Substitutions in a nanobody designed against YwnH

The target, the putative phosphinothricin acetyltransferase YwnH: MNYEIREMLPQDETKVLEIFKQGIDSGIATFDTELPSSEAWNSSFLNDCRWVLENENNEVVGWCALKPVSKRDCFKGVAEVSIYFDTNYLGKGLGSVLLKKLILDSENHRFWTLQSNIFPENEASIKFHQKNGFRIVGKRDKIGQLHGEWKDLIMMERRSPNIF

The starting nanobody: QVQLVESGGGLVQAGGSLRLSCAASRYTSIYYVTAWFRRAPGKEREFVAAIAWRTGATYYADSVKGRFTISRDHAKNTVSLQMNSLRPEDTAVYYCAIVNGAVNMGVGDEDYYWGQGTRVTVSA

A model of the two together, with the target as the first chain:
């Protein structure tokens, strides 16, 4: 089965948001409770490092993008990963291909650290990031609320060995 | 260690129905997802359907939407796959699998705990 990674285009937005809604509906992937508008989604993510994974039928089945971590110049090379896959296409084993592309492209854009913040209950996502060179930095106790419940977050990061 | 027991496979005529069931010997988290996969002879294993245990959210491959229904039974700690309007191309070994966490976050085959499979044969 052949898959292709390509740059995200404006016309992908509908599918990107459909896939993101699956993460919202899972209850363990994001603090978002509602699907953002097109404008809100676009303003939240950096314009660089936006990729999609296509299946052999040219259908988008995964996407990734980066959010800034801080407005301070000393942290300009630090970004937070968002990466999601269409659950209707499980079992393809291609998740790491997309994350590796994002990592490589992030280094080309001088991002020296990528971070991921993951609910502890999402063991699969923690393992996925560990397989791709992220390490657990720590647990943030009850740092936010989702549907009125306090949620812990596992902070993970990957420091580029190529930018120093 | 998690052990999965599938049941309900068998032989059925095209247009018929079967109900598969999956029970796990141990539950390590309420955040797990149960999925059904299938493999026809000479083909790669493909996704069929999944259900998130906690939320009840369901997911279906395009080839089975409208014909198959995945459901959970909290009292029996089982997940079932009701397969209606069966076609010869649905003939395969069906595998139950579970993973802890949201599966739309890059889960690969190695992250699942797999059952041994149950054979479904749909005759013309």
């Amino acid at each position: 089965m052949n898959y292709e990674i390509r740059e995200m285009l404006p016309q992908d937005e509908t599918k990107v948001l459909e896939i993101f809604k699956q993460g919202i509906d899972s209850g363990i992937a994001t603090f978002d409770t509602e699907l953002p508008s097109s404008e809100a989604w676009n303003s939240s993510f950096l314009n660089d490092c936006r990729w999609v994974l296509e299946n052999e039928n040219n259908e988008v089945v995964g996407w990734c993008a980066l959010k800034p971590v801080s407005k301070r110049d000393c942290f300009k090379g630090v970004a937070e990963v968002s990466i999601y896959f269409d659950t209707n296409y499980l079992g393809k084993g291609l998740g790491s291909v997309l994350l590796k592309k994002l990592i490589l492209d992030s280094e080309n854009h001088r991002f020296w650290t990528l971070q991921s913040n993951i609910f502890p209950e999402n063991e699969a996502s923690i393992k996925f990031h560990q397989k791709n060179g992220f390490r657990i930095v720590g647990k943030r106790d009850k740092i936010g609320q989702l549907h009125g419940e306090w949620k812990d977050l596992i902070m993970m990061e990957r420091r580029s060995p190529n930018i120093f | 260690q998690v052990q999965l027991v599938e049941s309900g496979g068998g032989l059925v005529q095209a247009g018929g129905s079967l109900r598969l069931s999956c029970a796990a010997s141990r539950y390590t988290s309420i955040y797990y997802v149960t999925a059904w996969f299938r493999r026809a002879p000479g083909k790669e294993r493909e996704f069929v359907a999944a259900i998130a245990w906690r939320t009840g959210a369901t997911y279906y491959a395009d080839s089975v939407k409208g014909r198959f229904t995945i459901s959970r039974d909290h009292a029996k700690n089982t997940v079932s796959l009701q397969m209606n309007s069966l076609r010869p191309e649905d003939t395969a070994v069906y595998y139950c699998a579970i993973v802890n966490g949201a599966v739309n976050m890059g889960v690969g085959d190695e992250d699942y705990y797999w059952g041994q499979g149950t054979r479904v044969t749909v005759s013309a």

The site spanned loops and neighbouring helices around target residues Q22–A29, F85–G95 and E121–K131, with target E149 on a nearby strand. The nanobody met it mainly through CDR3, helped by CDR1, CDR2 and the framework. All structures and binding effects here were computed, not measured. Numbering is sequential along each chain and follows no antibody scheme. Residues belong to the binder unless assigned to the target, and "the parent" means the best design so far.

1. With M105Y, predicted binding weakened. M105 in CDR3 had rested against target Y84 and S125, while the tyrosine variant could not be placed reliably. A rigid ring may fit this spot less well than a long, flexible, nonpolar chain.

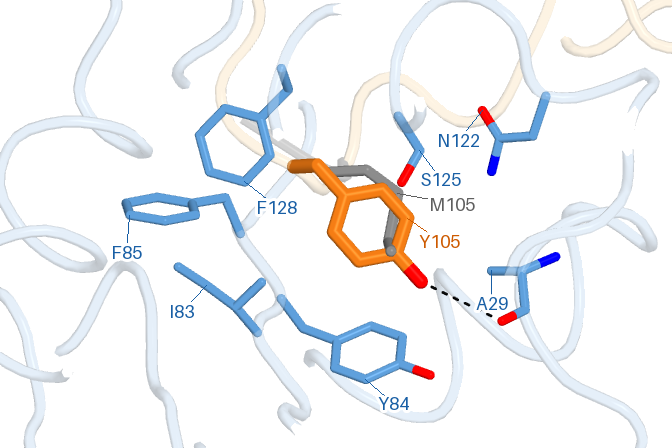
M105Y near target Y84, S125 and F128, with the old side chain gray, the new one orange and target residues blue. In every panel, a dashed line is a polar contact in that particular model; a bond that most other predictions lack is treated as absent in the text.

2. The G106L variant was predicted to bind worse. G106 in CDR3 had only grazed target F85, G95 and F128, and leucine left the binding mode uncertain. The loop may need glycine's small size or backbone freedom here.

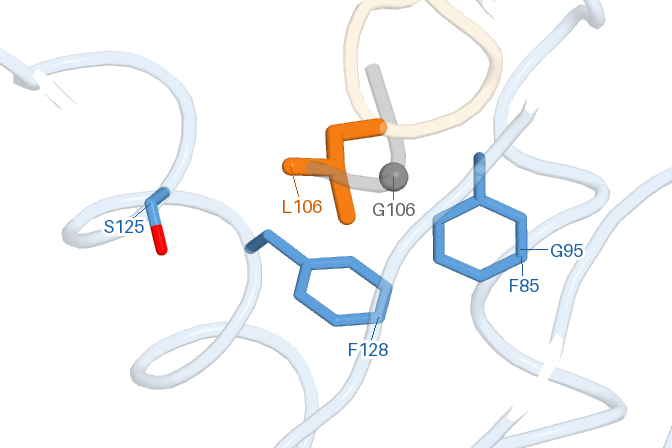
G106L beside target F85, G95 and F128.

3. Compared with the parent, Y31N gave weaker modelled binding. The CDR1 tyrosine had lain against target I28 and E121. No dependable pose emerged for the variant, but the smaller asparagine plausibly covers less of that surface.

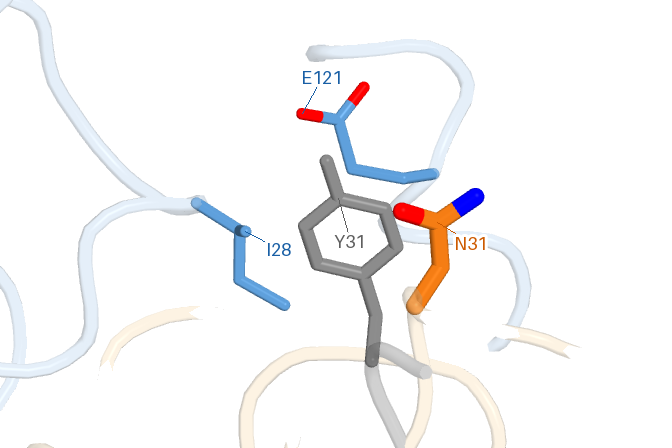
Y31N with target I28 and E121.

4. With V103F and D109E, the design ranked far above the parent in predicted binding. In CDR3, F103 kept valine's contacts with target T87 and L90 and also reached target S26. E109 stayed against target G91 and added a hydrogen bond between their backbones. Elsewhere, Y31 gained a hydrogen bond to target K151, while M105 lost contact with target Y84. The larger ring may fill the space between two target segments, though neither substitution was tested alone. This design became the parent.

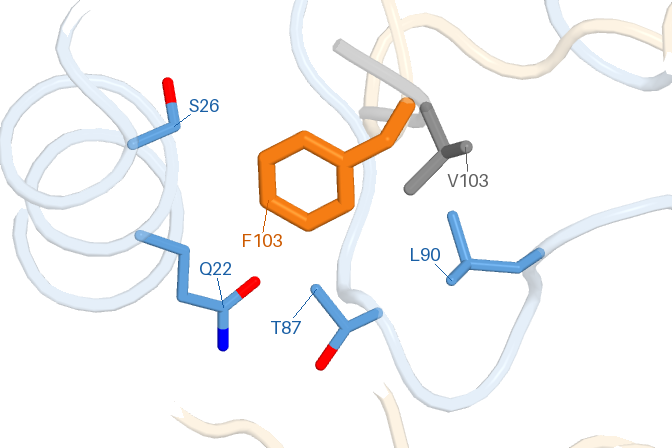
V103F among target Q22, S26, T87 and L90.

5. According to the prediction, G101Q with N104V made the binder far worse at holding the target. G101 had lightly touched target I28, E121 and N122, and N104 had hydrogen bonded to the backbone of target F85 through both its backbone and its side chain. The variant had no trustworthy pose. Valine lacks asparagine's hydrogen-bonding amide, but either substitution could be responsible.

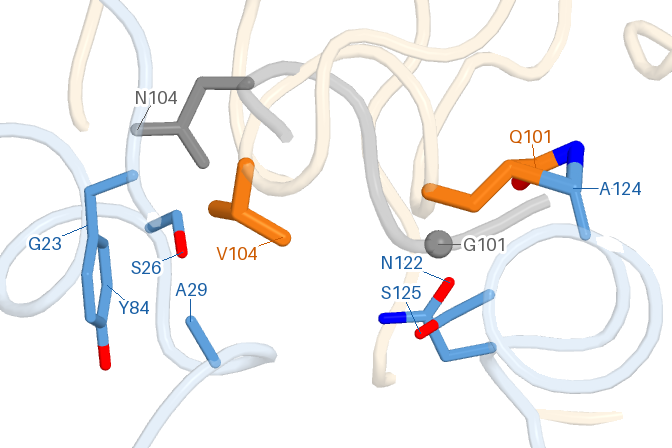
G101Q and N104V near target S26, A29, Y84 and N122.

6. With V99I, predicted binding improved. Valine at this CDR3 position had just brushed target A124, and isoleucine just brushed target L90, while the bond from Y31 to target K151 disappeared. These contacts do not explain the gain. I99 was carried forward.

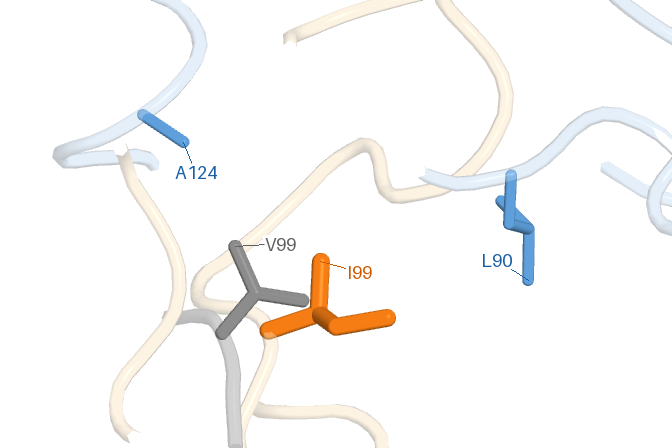
V99I with target L90 and A124.

7. The G101D variant was predicted to bind better. Where glycine had made only glancing contacts, D101 formed a backbone hydrogen bond to target S125. V33 replaced Y31 against target I28, N100 settled against target A124, and R54 bonded to the backbone of target H147. With no new salt bridge in view, aspartate may have helped by shaping the loop. D101 joined the parent.

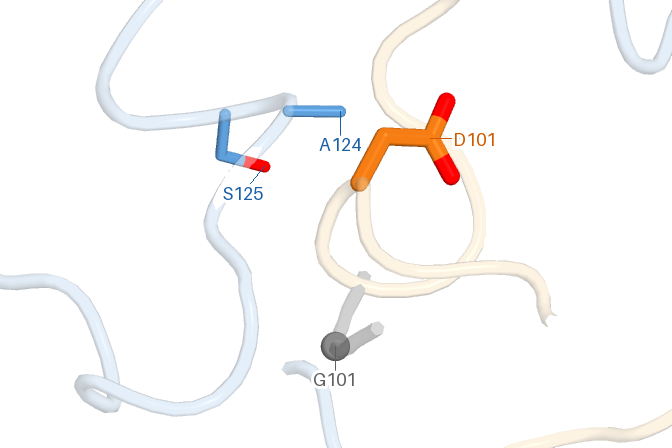
G101D near target A124 and S125, with the old binder laid onto the new pose.

8. Against that parent, Y112T gave much weaker modelled binding. Y112 in CDR3 had leaned on target G91 and hydrogen bonded to its backbone. The variant's placement was uncertain, but threonine is probably too short to do both jobs, despite keeping a hydroxyl.

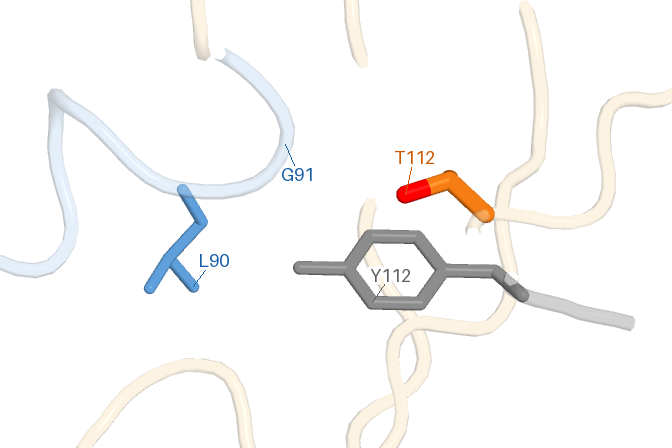
Y112T beside target L90 and G91.

9. With Y31A, the design ranked below the parent in predicted binding. By now Y31 lay against target E121, E149 and K151 and hydrogen bonded to that E149, whereas alanine scarcely reached target I28. Together with Y31N, this suggests that the position benefits from tyrosine's reach and broad surface.

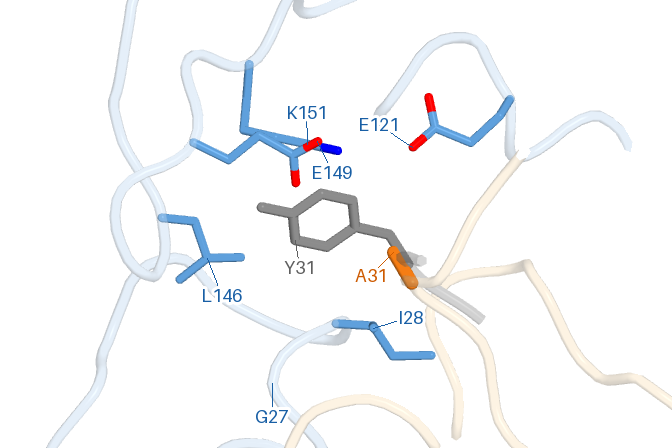
Y31A among target I28, E121, E149 and K151.

10. In the prediction, R54L with Y112L made the binder much worse at holding the target. R54 in CDR2 had hydrogen bonded to the backbone of target H147, and Y112 to that of target G91. Leucine side chains cannot form such bonds, and both made only faint contact. The result agrees with Y112T, but leaves the separate cost of R54L unknown.

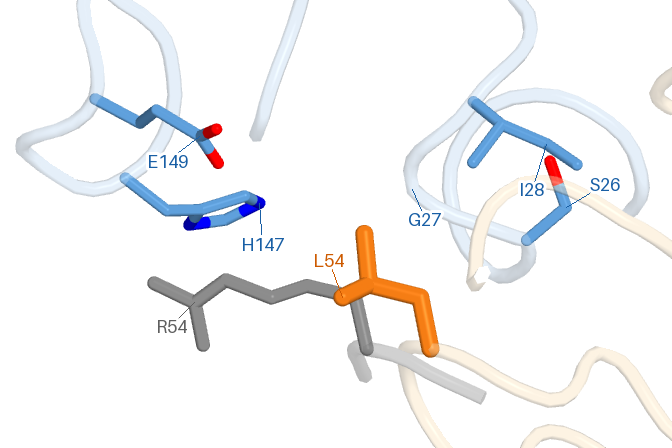
R54L near target S26, I28 and H147.

11. With N104V and V107I, predicted binding weakened sharply. N104 had bonded to the backbone of target F85 and D86. V107 had shared a backbone hydrogen bond with target G93 and nestled against target A124 and F128. No reliable pose was found. Both designs containing N104V fared badly, which casts suspicion on it without isolating it.

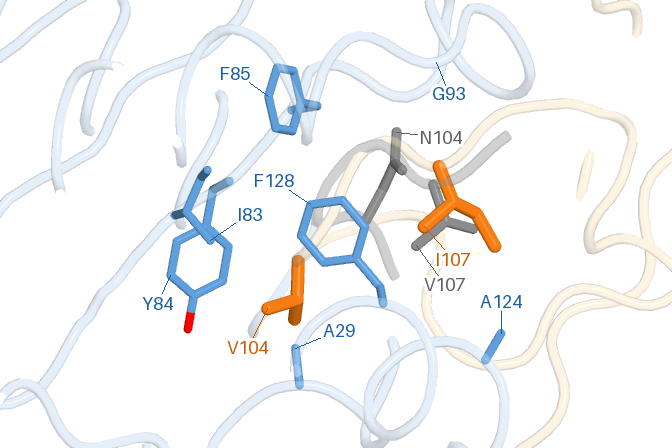
N104V and V107I with target F85, G93, A124 and F128.

12. The M105T variant was predicted to bind far worse. In this parent, methionine touched target I83, S125, F128 and H129. Threonine retained only target S125 and F128, and N100 lost backbone bonds to target E123 and S125. The short, branched side chain apparently could not fill the pocket.

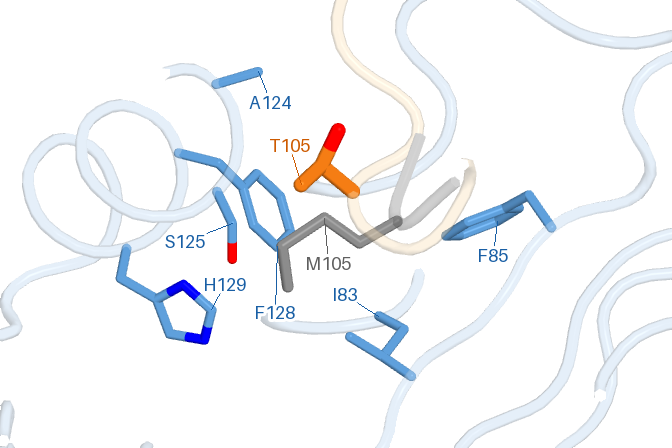
M105T among target I83, S125, F128 and H129.

13. Relative to the parent, A102L gave weaker computed binding. Leucine kept alanine's contact with target A29 but lost the backbone hydrogen bonds to target N122 and S125. Its bulk may have pushed this part of CDR3 out of position.

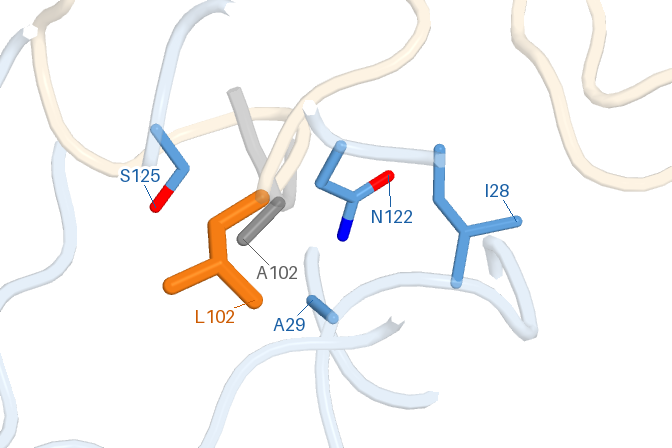
A102L beside target A29, N122 and S125.

14. With V33L, the design was expected to rank below the parent as a binder. Both side chains met target I28 from CDR1. However, N100 and D101 lost their backbone bonds to target S125, although the D101 side chain gained one. The longer leucine may have nudged CDR3 aside.

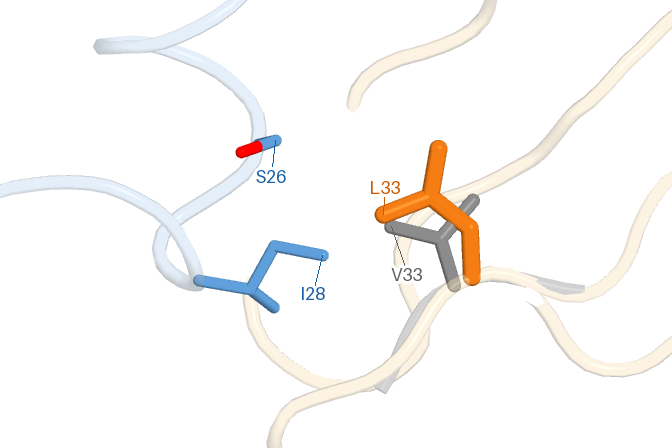
V33L with target S26 and I28.

15. According to the prediction, M105D made the binder far worse at holding the target. Aspartate hydrogen bonded to target S125 but gave up methionine's packing against target I83, F128 and H129. That bond probably could not repay the lost contact and the cost of burying a charge.

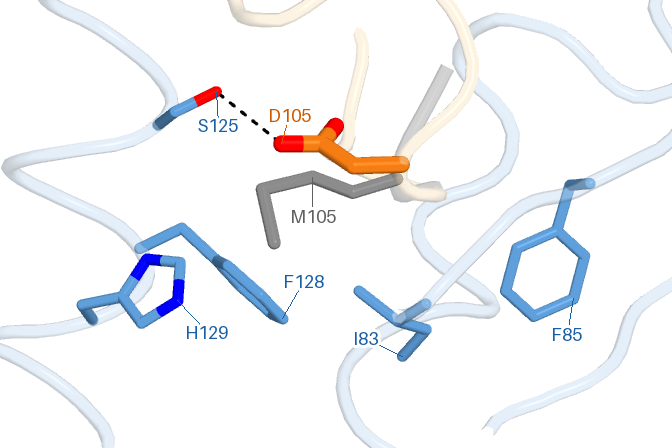
M105D among target I83, S125, F128 and H129.

16. With Y32G, predicted binding fell steeply. Y32 had only skimmed target I28, and glycine skimmed target S26 and I28, so direct contacts explain little. Nearby, Y31 left target K151, V33 left target I28, and R54 came close to the like charge of target K151. The tyrosine may support the shape of CDR1.

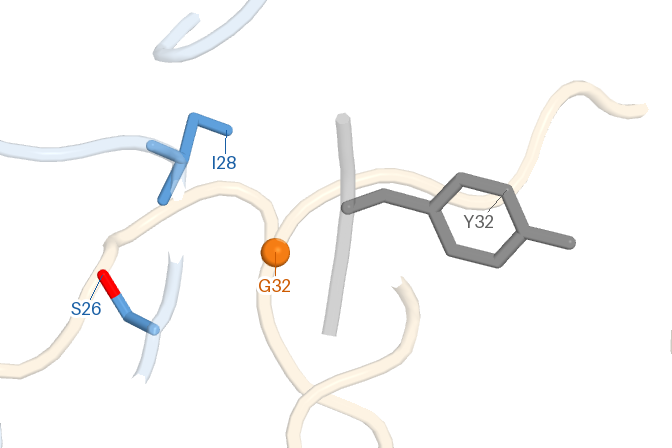
Y32G near target S26 and I28.

17. The Y59H variant was predicted to bind much worse. Y59 in CDR2 had sat against target Q22 and T87 and hydrogen bonded to the backbone of target Q22 and S26. Histidine kept only the contact with target T87, probably because it cannot reach as far as tyrosine's hydroxyl.

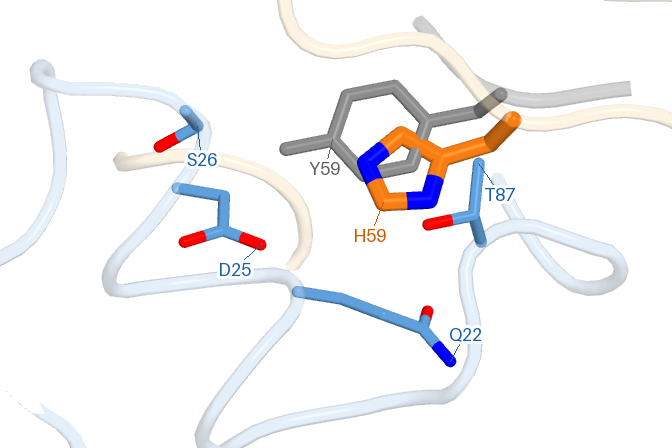
Y59H beside target Q22, S26 and T87.

The best overall was design 7, which carried V99I, G101D, V103F and D109E. It had a confidently modelled interface and was predicted to bind far better than the start.

Its sequence: QVQLVESGGGLVQAGGSLRLSCAASRYTSIYYVTAWFRRAPGKEREFVAAIAWRTGATYYADSVKGRFTISRDHAKNTVSLQMNSLRPEDTAVYYCAIINDAFNMGVGEEDYYWGQGTRVTVSA

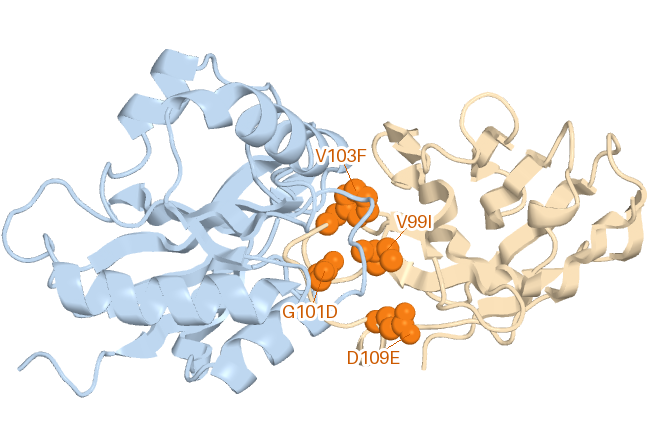
The final complex, with the target pale blue, the binder pale orange and the side chains that differ from the start as orange spheres.

For this target, the predictions favor a CDR3 that lies close enough to bond through its backbone: N100 to A102 against target N122 to S125, and N104, G106, V107 and E109 along target F85 to G95. Side chains fill in around these bonds. Position 105 favors long, flexible, nonpolar methionine beside target I83 and F128. Isoleucine is preferred at 99 and aspartate at 101, while F103, spanning target S26 and L90, is supported as a pair with E109. D111 forms salt bridges with target K127 and K131, though it was never varied.

Around that core, the predictions favor tyrosines at 31, 59 and 112, where they combine packing with hydrogen bonds, and at 32, where the role seems structural. They argue against shrinking those rings, against short polar, charged or aromatic replacements for M105, and against leucine at 33, 102 or 106. Keeping asparagine at 104 also looks prudent, although that evidence comes only from paired substitutions.